# Mutating a minibinder against a Sphingomonas cupin

The target is a cupin type-2 domain-containing protein from Sphingomonas.

Target sequence: MKTVNDPTATAAPAPRFRKISGGAYVHRVQAMHQGEGAIDIHRFAFFAERQTPYFVMFDMPPGTSEGVHVHGVEDPSEGWLDEYYHIVEGAGIMRIDGEFVAVAKGDVIYTPAGVSHGIENAAEHGNLKVMLTVLAVLPT

Starting binder: DNEAKTKFKLSFLRRKKKKAEKAIENAIKIGGDNAPEIIKKAKEKIVQVEEDIAQVKKQAAEAAQ

Backbone model:
């Protein structure tokens, strides 16, 4: 049996885009960052586990929260992260470096590395949905 | 507007306090082996909410200067 060697043959090119379907990587987190209740997390990562950018959708029932935290302090392997909270649906309250910040659908909140932050669904009804963009910060 | 945002924050915190007060009321009324722990946690939440209300009022006063 002869093997076929064709020096002009090339491997098919890697796809030039990737898609992660909504819901493909959903899990429920209890007491996220010492917050209240259970939040559904949708993680969108196209690269290595800790390589940024990556995106996280929070789907937060009323009264649930992501507790106040600072990235890199609680888990040094996480590194320093800039985050953008894009409010996709609902209304809530963030606590950012001790300040209470009201947030609503359409808002984008930038929490640079080193800033403490957390978010709570402050509405009486309906889920708070937030898309986080996460970026590693390089030393300057 | 800052006044509307302050009202939203206070309304939320007052509802949170009311929910904790109701939990105490219900735990006393119903009883059961878990009532003391429910009451303790709810009282701790009320203390935290009162501190949060004071902070929101302080933010509003500082923003008005």
């Amino acid at each position: 049996m002869k093997t076929v060697n064709d020096p002009t043959a090339t491997a098919a090119p890697a796809p030039r885009f990737r898609k992660i379907s909504g819901g493909a990587y959903v899990h429920r987190v209890q007491a996220m960052h010492q917050g209240e209740g259970a939040i559904d997390i949708h993680r969108f990562a196209f690269f290595a586990e800790r390589q940024t950018p990556y995106f996280v959708m929070f789907d937060m029932p009323p009264g649930t929260s992501e507790g106040v935290h600072v990235h890199g302090v609680e888990d040094p392997s996480e590194g320093w992260l800039d985050e953008y909270y894009h409010i996709v649906e609902g209304a809530g309250i963030m606590r950012i470096d001790g300040e209470f910040v009201a947030v609503a659908k359409g808002d984008v909140i930038y929490t640079p590395a080193g800033v403490s932050h957390g978010i709570e669904n402050a509405a009486e009804h309906g889920n708070l949905k937030v898309m986080l963009t996460v970026l590693a910060v390089l030393p300057t | 507007d800052n006044e509307a945002k302050t009202k939203f924050k206070l309304s939320f915190l007052r509802r949170k306090k009311k929910k904790a007060e109701k939990a105490i009321e219900n735990a006393i009324k119903i009883g059961g082996d878990n009532a003391p722990e429910i009451i303790k946690k709810a009282k701790e939440k009320i203390v935290q909410v009162e501190e949060d209300i004071a902070q929101v009022k302080k933010q509003a006063a500082e923003a008005a200067q």

All structures and binding effects described here come from computation, not experiment.

## Trial 1: R15Q/Q59N

R15 lies in the binder's first helix and Q59 in its second. The starting design has no reliably modelled position on the target, so neither has known partners. The double mutant ranks worse. Its placement is just as uncertain, leaving no contacts to explain the result, and the starting design remains the running best.

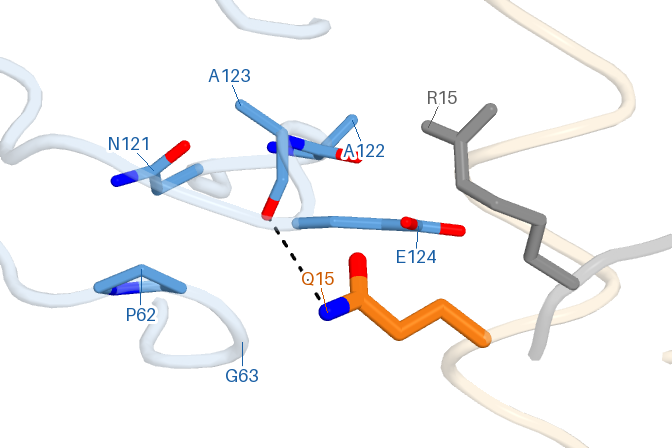
R15Q near target residues N121, A122 and E124, with the old side chain in gray, the new one in orange and the target's residues in blue. In every panel, a dashed line is a polar contact in that particular model; the description keeps to bonds found in a majority of the models.

## Trial 2: L13F

Binder L13, in the first helix, also has no assignable contacts. Replacing it with phenylalanine is predicted to strengthen binding, and the mutant becomes the running best. The binder now has a defined position, with F13 against F100 on a target strand. A broad aromatic ring probably offers that hydrophobic side chain more surface than leucine does.

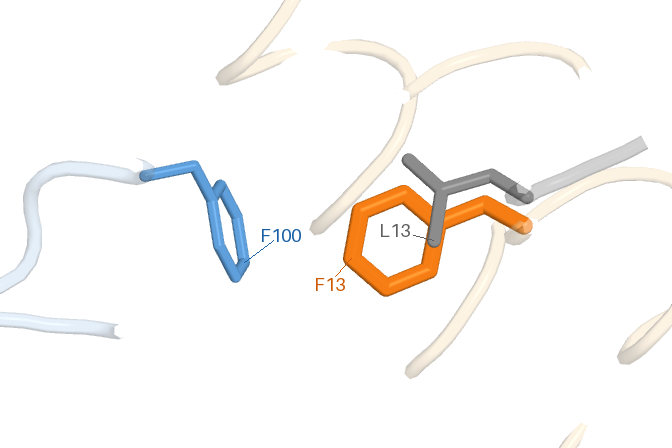
L13F beside target F100.

## Trial 3: K9F/F12H

In the first helix, K9 lies across target I93, F100, V101 and A102 and hydrogen-bonds to the backbone of F100. Binder F12 touches target I93, E120 and A122.

Predicted affinity increases, and both mutations are carried forward. F9 covers the same nonpolar patch without the hydrogen bond, while H12 keeps its neighbours and adds a hydrogen bond to target E120. Binder K5 loses contact with target A102. Each new side chain seems better matched to its surroundings, though their contributions cannot be separated here.

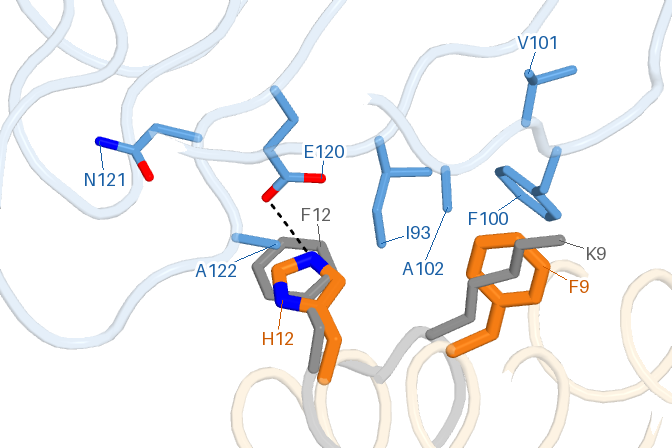
K9F/F12H among target I93, F100, V101, A102, E120 and A122.

## Trial 4: F8Y/F9M

Binder F8 rests on target I93 and A102, next to F9 on the patch formed by I93, F100, V101 and A102. This pair ranks about level with the running best and is not adopted. Y8 adds a hydrogen bond to the backbone of target G92, M9 no longer reaches V101, and binder K5 regains A102. The gains and losses may cancel, or each may matter little.

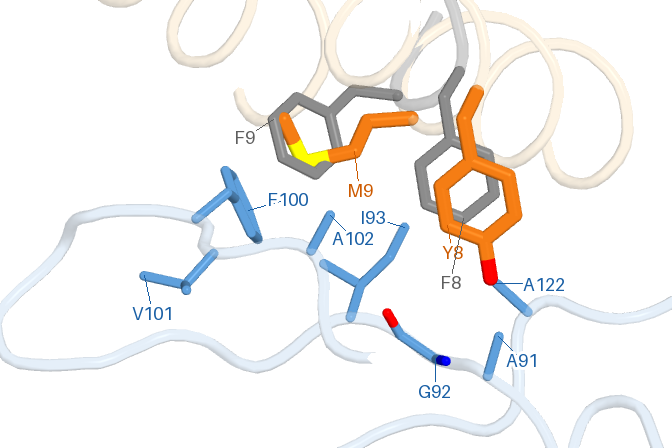
F8Y/F9M with target G92, I93, F100, V101 and A102.

## Trial 5: F8M/F9W

The same two binder phenylalanines, which share target I93 and A102, now become methionine and tryptophan. The result is far inferior by the score and is discarded. W9 retains the partners of F9, but M8 makes no lasting contact and binder H12 loses target I93. The patch may need a ring at position 8, or the bulky tryptophan may displace its neighbours.

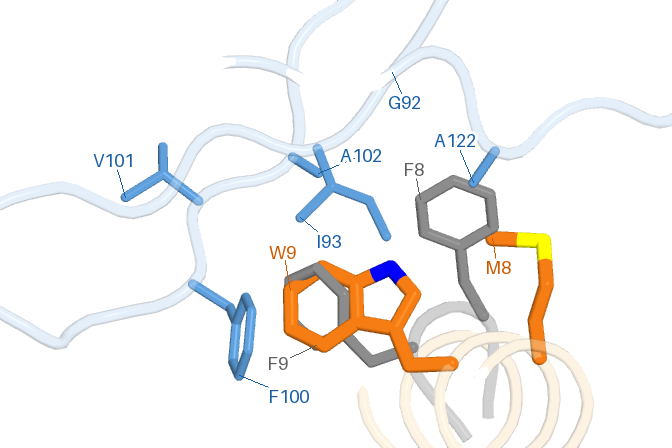
F8M/F9W facing target I93, F100, V101 and A102.

## Trial 6: H12N

Binder H12 touches target I93, E120 and A122, hydrogen-bonding to E120. With asparagine in its place, predicted affinity decreases, so histidine stays. N12 still meets I93 and A122 but loses E120 entirely, and binder Q59 loses target E99. Polarity alone seems insufficient: asparagine can donate hydrogen bonds, but probably lacks the reach to make this one.

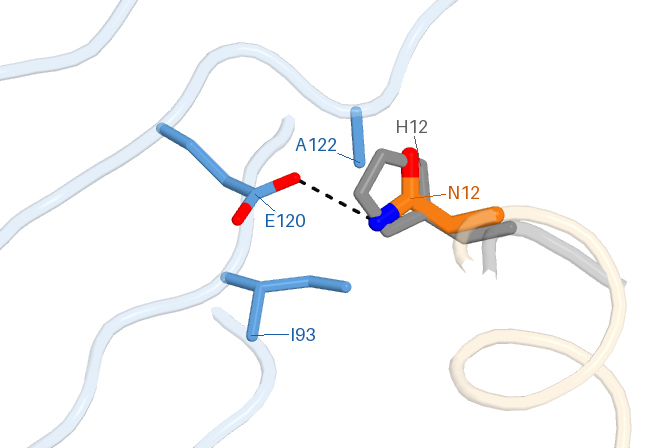
H12N near target I93, E120 and A122.

## Trial 7: F9Y/K45I

Binder F9 covers the hydrophobic patch around target I93 and F100, while K45, in the second helix, forms a salt bridge with E36 in a target loop. The variant ranks worse and is set aside.

Y9 keeps the patch and hydrogen-bonds to the backbone of target F100 and A102. I45 only grazes target E36, which pairs with binder K16 instead, and binder Q59 loses target E99. The cost could come from removing the original salt bridge or from burying a hydroxyl. Either way, extra hydrogen bonds do not guarantee a better prediction.

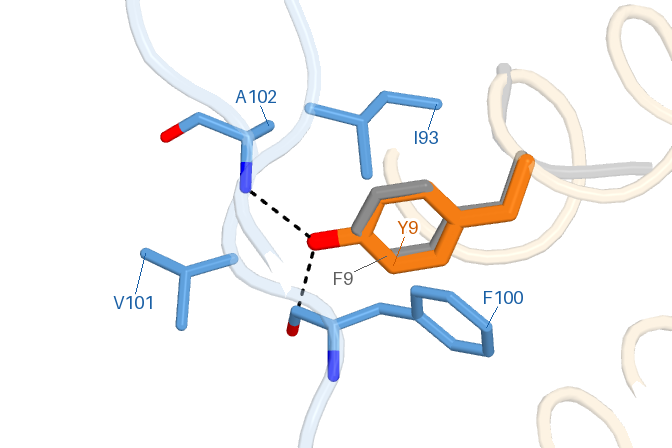
F9Y against target I93, F100, V101 and A102.

## Trial 8: K5D/R14Y

Neither K5 nor R14, both in the binder's first helix, touches the target consistently. The double mutant is superior by the score and becomes the running best. D5 now contacts target A102 and binder F8 extends to target G92, while Y14 stays off the interface. Removing two positive charges might suit this acidic site, and aspartate is favourable near the start of a helix, but the small contact changes do not settle the cause.

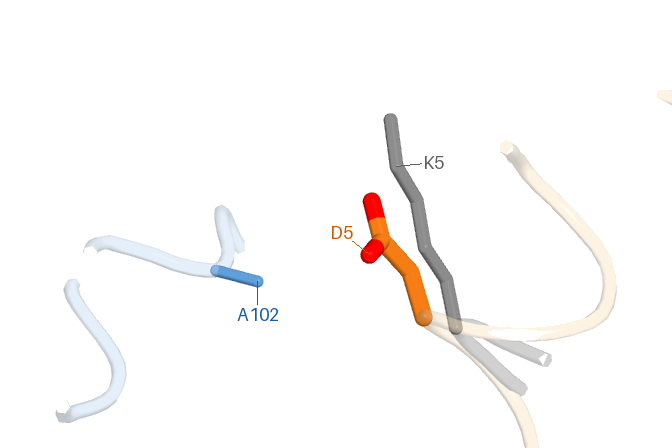
K5D beside target A102.

## Trial 9: F13K

Binder F13 sits against target F100. Lysine here is predicted to weaken binding greatly, and phenylalanine is retained. K13 still touches F100, so the identity of the partner explains little. A flexible, charged chain is probably a poor substitute for a rigid ring, consistent with the gain from L13F.

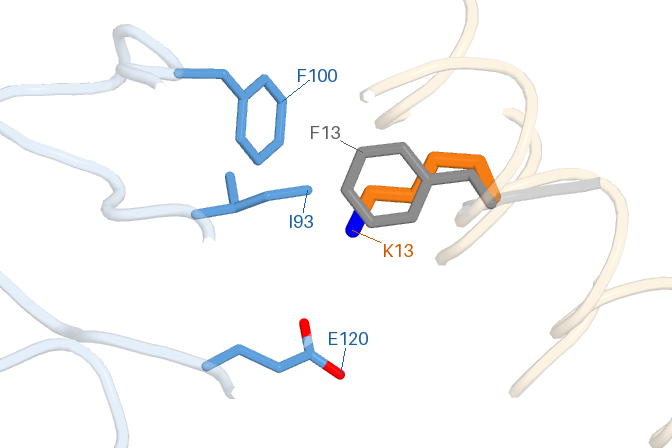
F13K with target I93, F100 and E120.

## Trial 10: N2Q/F9M

N2, near the binder's N-terminus, has no persistent target partner, whereas F9 spans target I93, F100, V101 and A102. Together the mutations rank better, and both join the running best.

Q2 remains away from the target, and M9 holds the whole patch. Binder F8 gains target A91, and binder F13 gains target I93. Flexible methionine may let the neighbouring rings settle closer. However, F9M brought no net gain alongside F8Y in an earlier background, and a contribution from N2Q cannot be excluded.

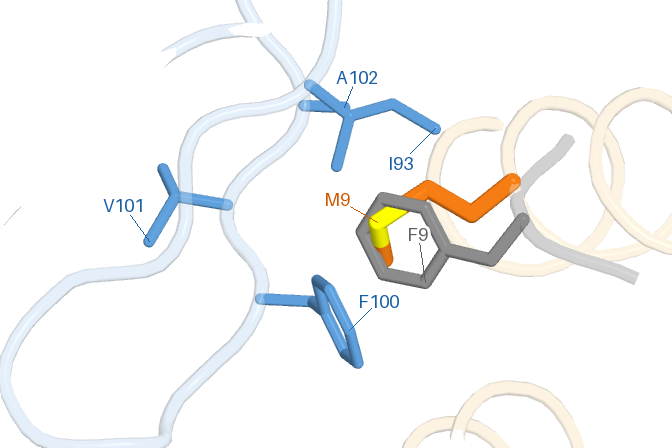
F9M over target I93, F100, V101 and A102.

## Trial 11: M9K

Binder M9 lies on target I93, F100, V101 and A102, and this mutation restores the original lysine. Predicted affinity decreases sharply, so M9 stays. K9 touches the same residues and even hydrogen-bonds to the backbone of F100, although binder F8 loses A102. The two side chains are similarly slender, which points to the cost of placing a charge on a nonpolar surface.

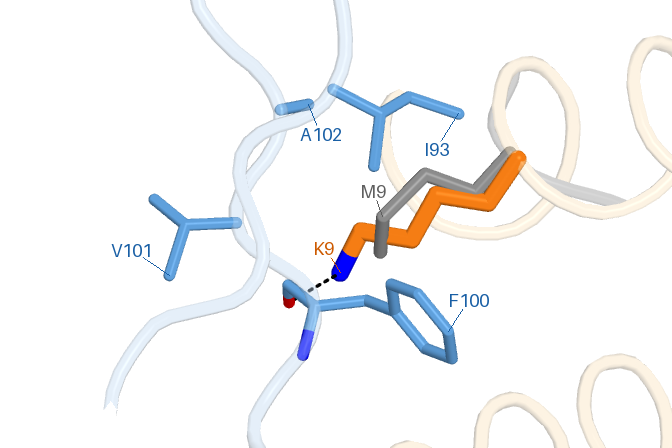
M9K at target I93, F100, V101 and A102.

## Trial 12: Q55R/V56S

Q55 and V56 both contact target F100 from the binder's second helix. The pair is inferior by the score and is not kept. Both new residues still touch F100, but R55 and binder K16 now lie near the positively charged target R95, and binder F8 loses target I93. Charge repulsion is a plausible cause, as is trading nonpolar valine for small, polar serine.

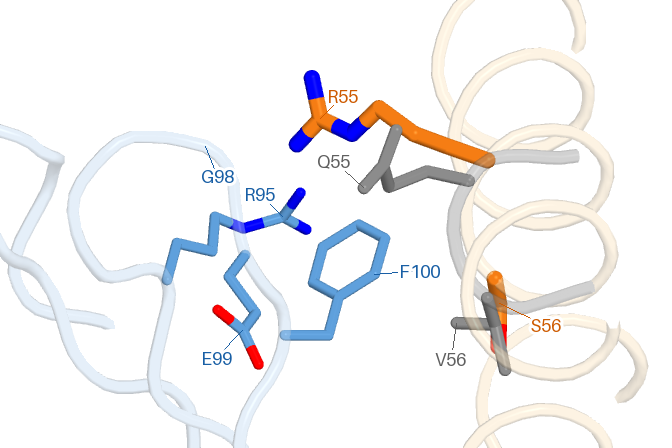
Q55R/V56S near target R95, E99 and F100.

## Trial 13: D52W/Q59L

In the second helix, D52 forms a salt bridge with target R95 and touches F100. Binder Q59 contacts target E99 and F100, hydrogen-bonding to the latter's backbone.

This variant ranks much worse, leaving the running best unchanged. W52 keeps F100 but loses the salt bridge, and L59 has no stable contact. A new hydrogen bond from binder Q55 to target R95 apparently cannot compensate. Added hydrophobicity seems unhelpful where it displaces matched polar groups.

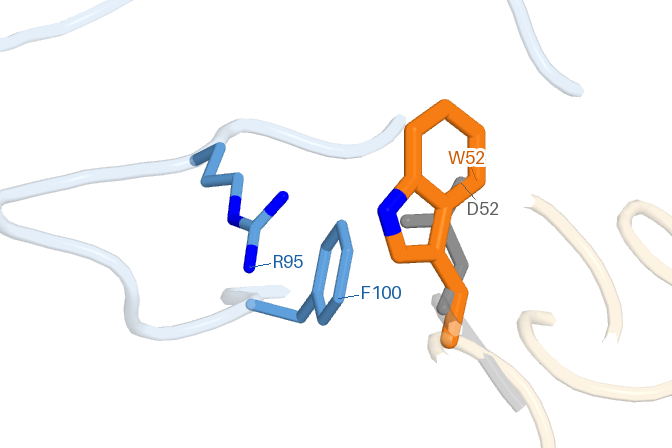
D52W beside target R95 and F100.

## Trial 14: H12R/D52I

Binder H12 touches target I93 and now hydrogen-bonds to both E120 and the backbone of A122, while binder D52 pairs with target R95 and touches F100. Replacing both is predicted to weaken binding severely, and the variant is dropped. The binder can no longer be placed reliably, so there are no new contacts to interpret. Disturbing a polar anchor on each helix at once may be responsible.

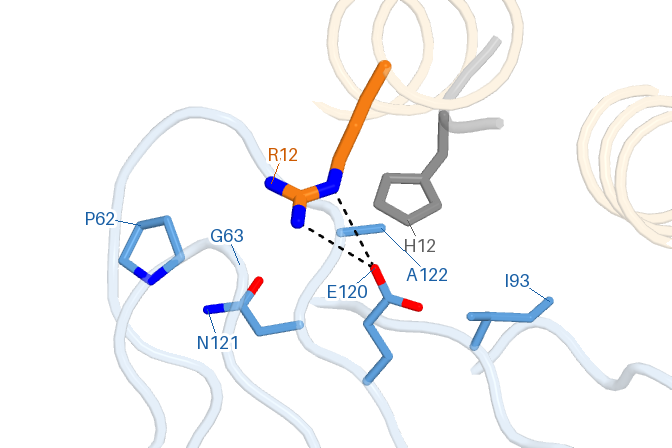
H12R near target I93, E120 and A122.

## Trial 15: F8T/K16H

Binder F8 by now touches target A91, G92, I93, A102 and A122. Two turns along the helix, K16 forms a salt bridge with target E120.

Predicted affinity decreases steeply, and neither mutation is kept. T8 loses its hold on the target, and H16 only brushes E120. Binder H12 also loses E120, and binder F13 loses I93. Threonine is probably too small to replace the ring, while histidine is shorter than lysine and mostly uncharged, so either could loosen the helix's fit.

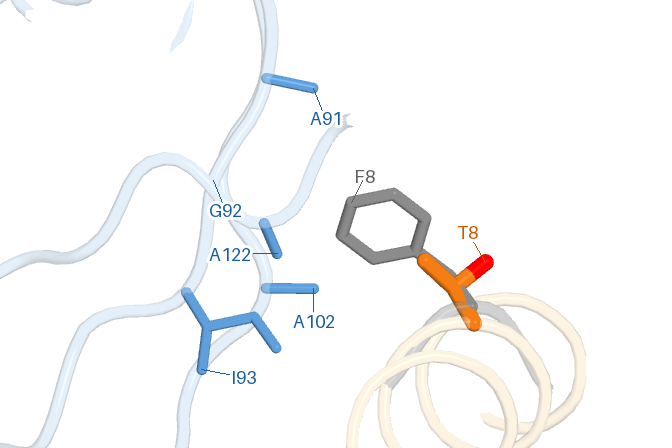
F8T with target A91, G92, I93, A102 and A122.

## Trial 16: D52N/Q59G

These mutations revisit binder D52, the partner of target R95, and binder Q59, which contacts target E99 and F100. The design ranks worse and is passed over. N52 still touches F100 but forms no salt bridge, G59 makes no dependable contact, and binder K16 picks up target E36. Asparagine has nearly the shape of aspartate, suggesting that charge matters, but glycine also removes a hydrogen bond and tends to destabilize helices.

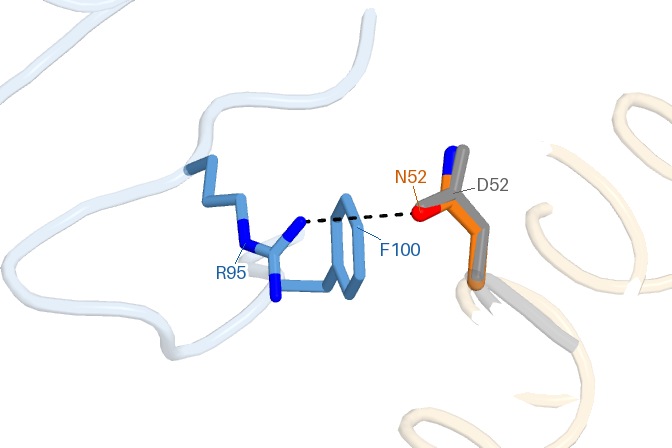
D52N next to target R95 and F100.

## Trial 17: E50K

E50, in the binder's second helix, has no regular contact with the target. Reversing its charge leaves predicted affinity essentially unchanged, and the running best stands. K50 also stays clear of the target, which probably explains the tolerance.

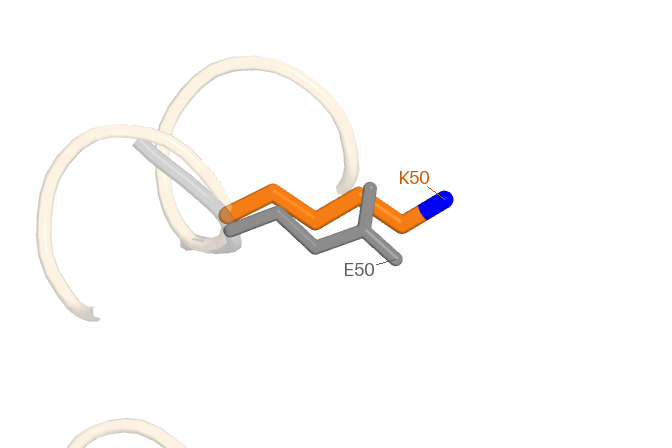
E50K, with no target residue close enough to be drawn.

## The best design

The overall best is the design from trial 10, which differs from the start by N2Q/K5D/K9M/F12H/L13F/R14Y. It ranks far better than the starting design, and its interface is predicted with confidence.

Final binder: DQEADTKFMLSHFYRKKKKAEKAIENAIKIGGDNAPEIIKKAKEKIVQVEEDIAQVKKQAAEAAQ

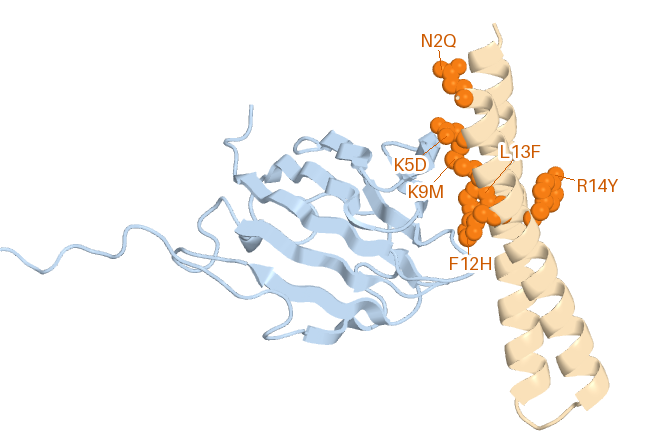
The whole final complex, with the target in pale blue, the binder in pale orange and the side chains that differ from the start as orange spheres.

## What the predictions favor against this target

The predictions favor hydrophobic cover for the target strands carrying I93, F100, V101 and A102. The binder's first helix supplies it with an aromatic ring at position 8, methionine or phenylalanine at 9, and phenylalanine at 13, with D5 touching the edge. From the second helix, Q55 and V56 help enclose target F100.

Around this patch, they favor polar side chains of matching reach and charge. Binder H12 hydrogen-bonds to target E120 and the backbone of A122, and binder Q59 to the backbone of F100. Binder R15, K16, K45 and D52 form salt bridges with target E124, E120, E36 and R95, respectively. The case for histidine at 12 includes a single mutation, whereas the other polar positions changed only in pairs, making their individual value less certain.

The clearest things to avoid are lysine at binder position 9 or 13 and asparagine at 12. Paired mutations also argue against losing the ring at 8, putting tryptophan at 9, removing the acid at 52 or the glutamine at 59, and placing positive charge near target R95. Throughout, the predictions favor side chains whose chemistry suits the surface beneath them, even over alternatives that make extra hydrogen bonds.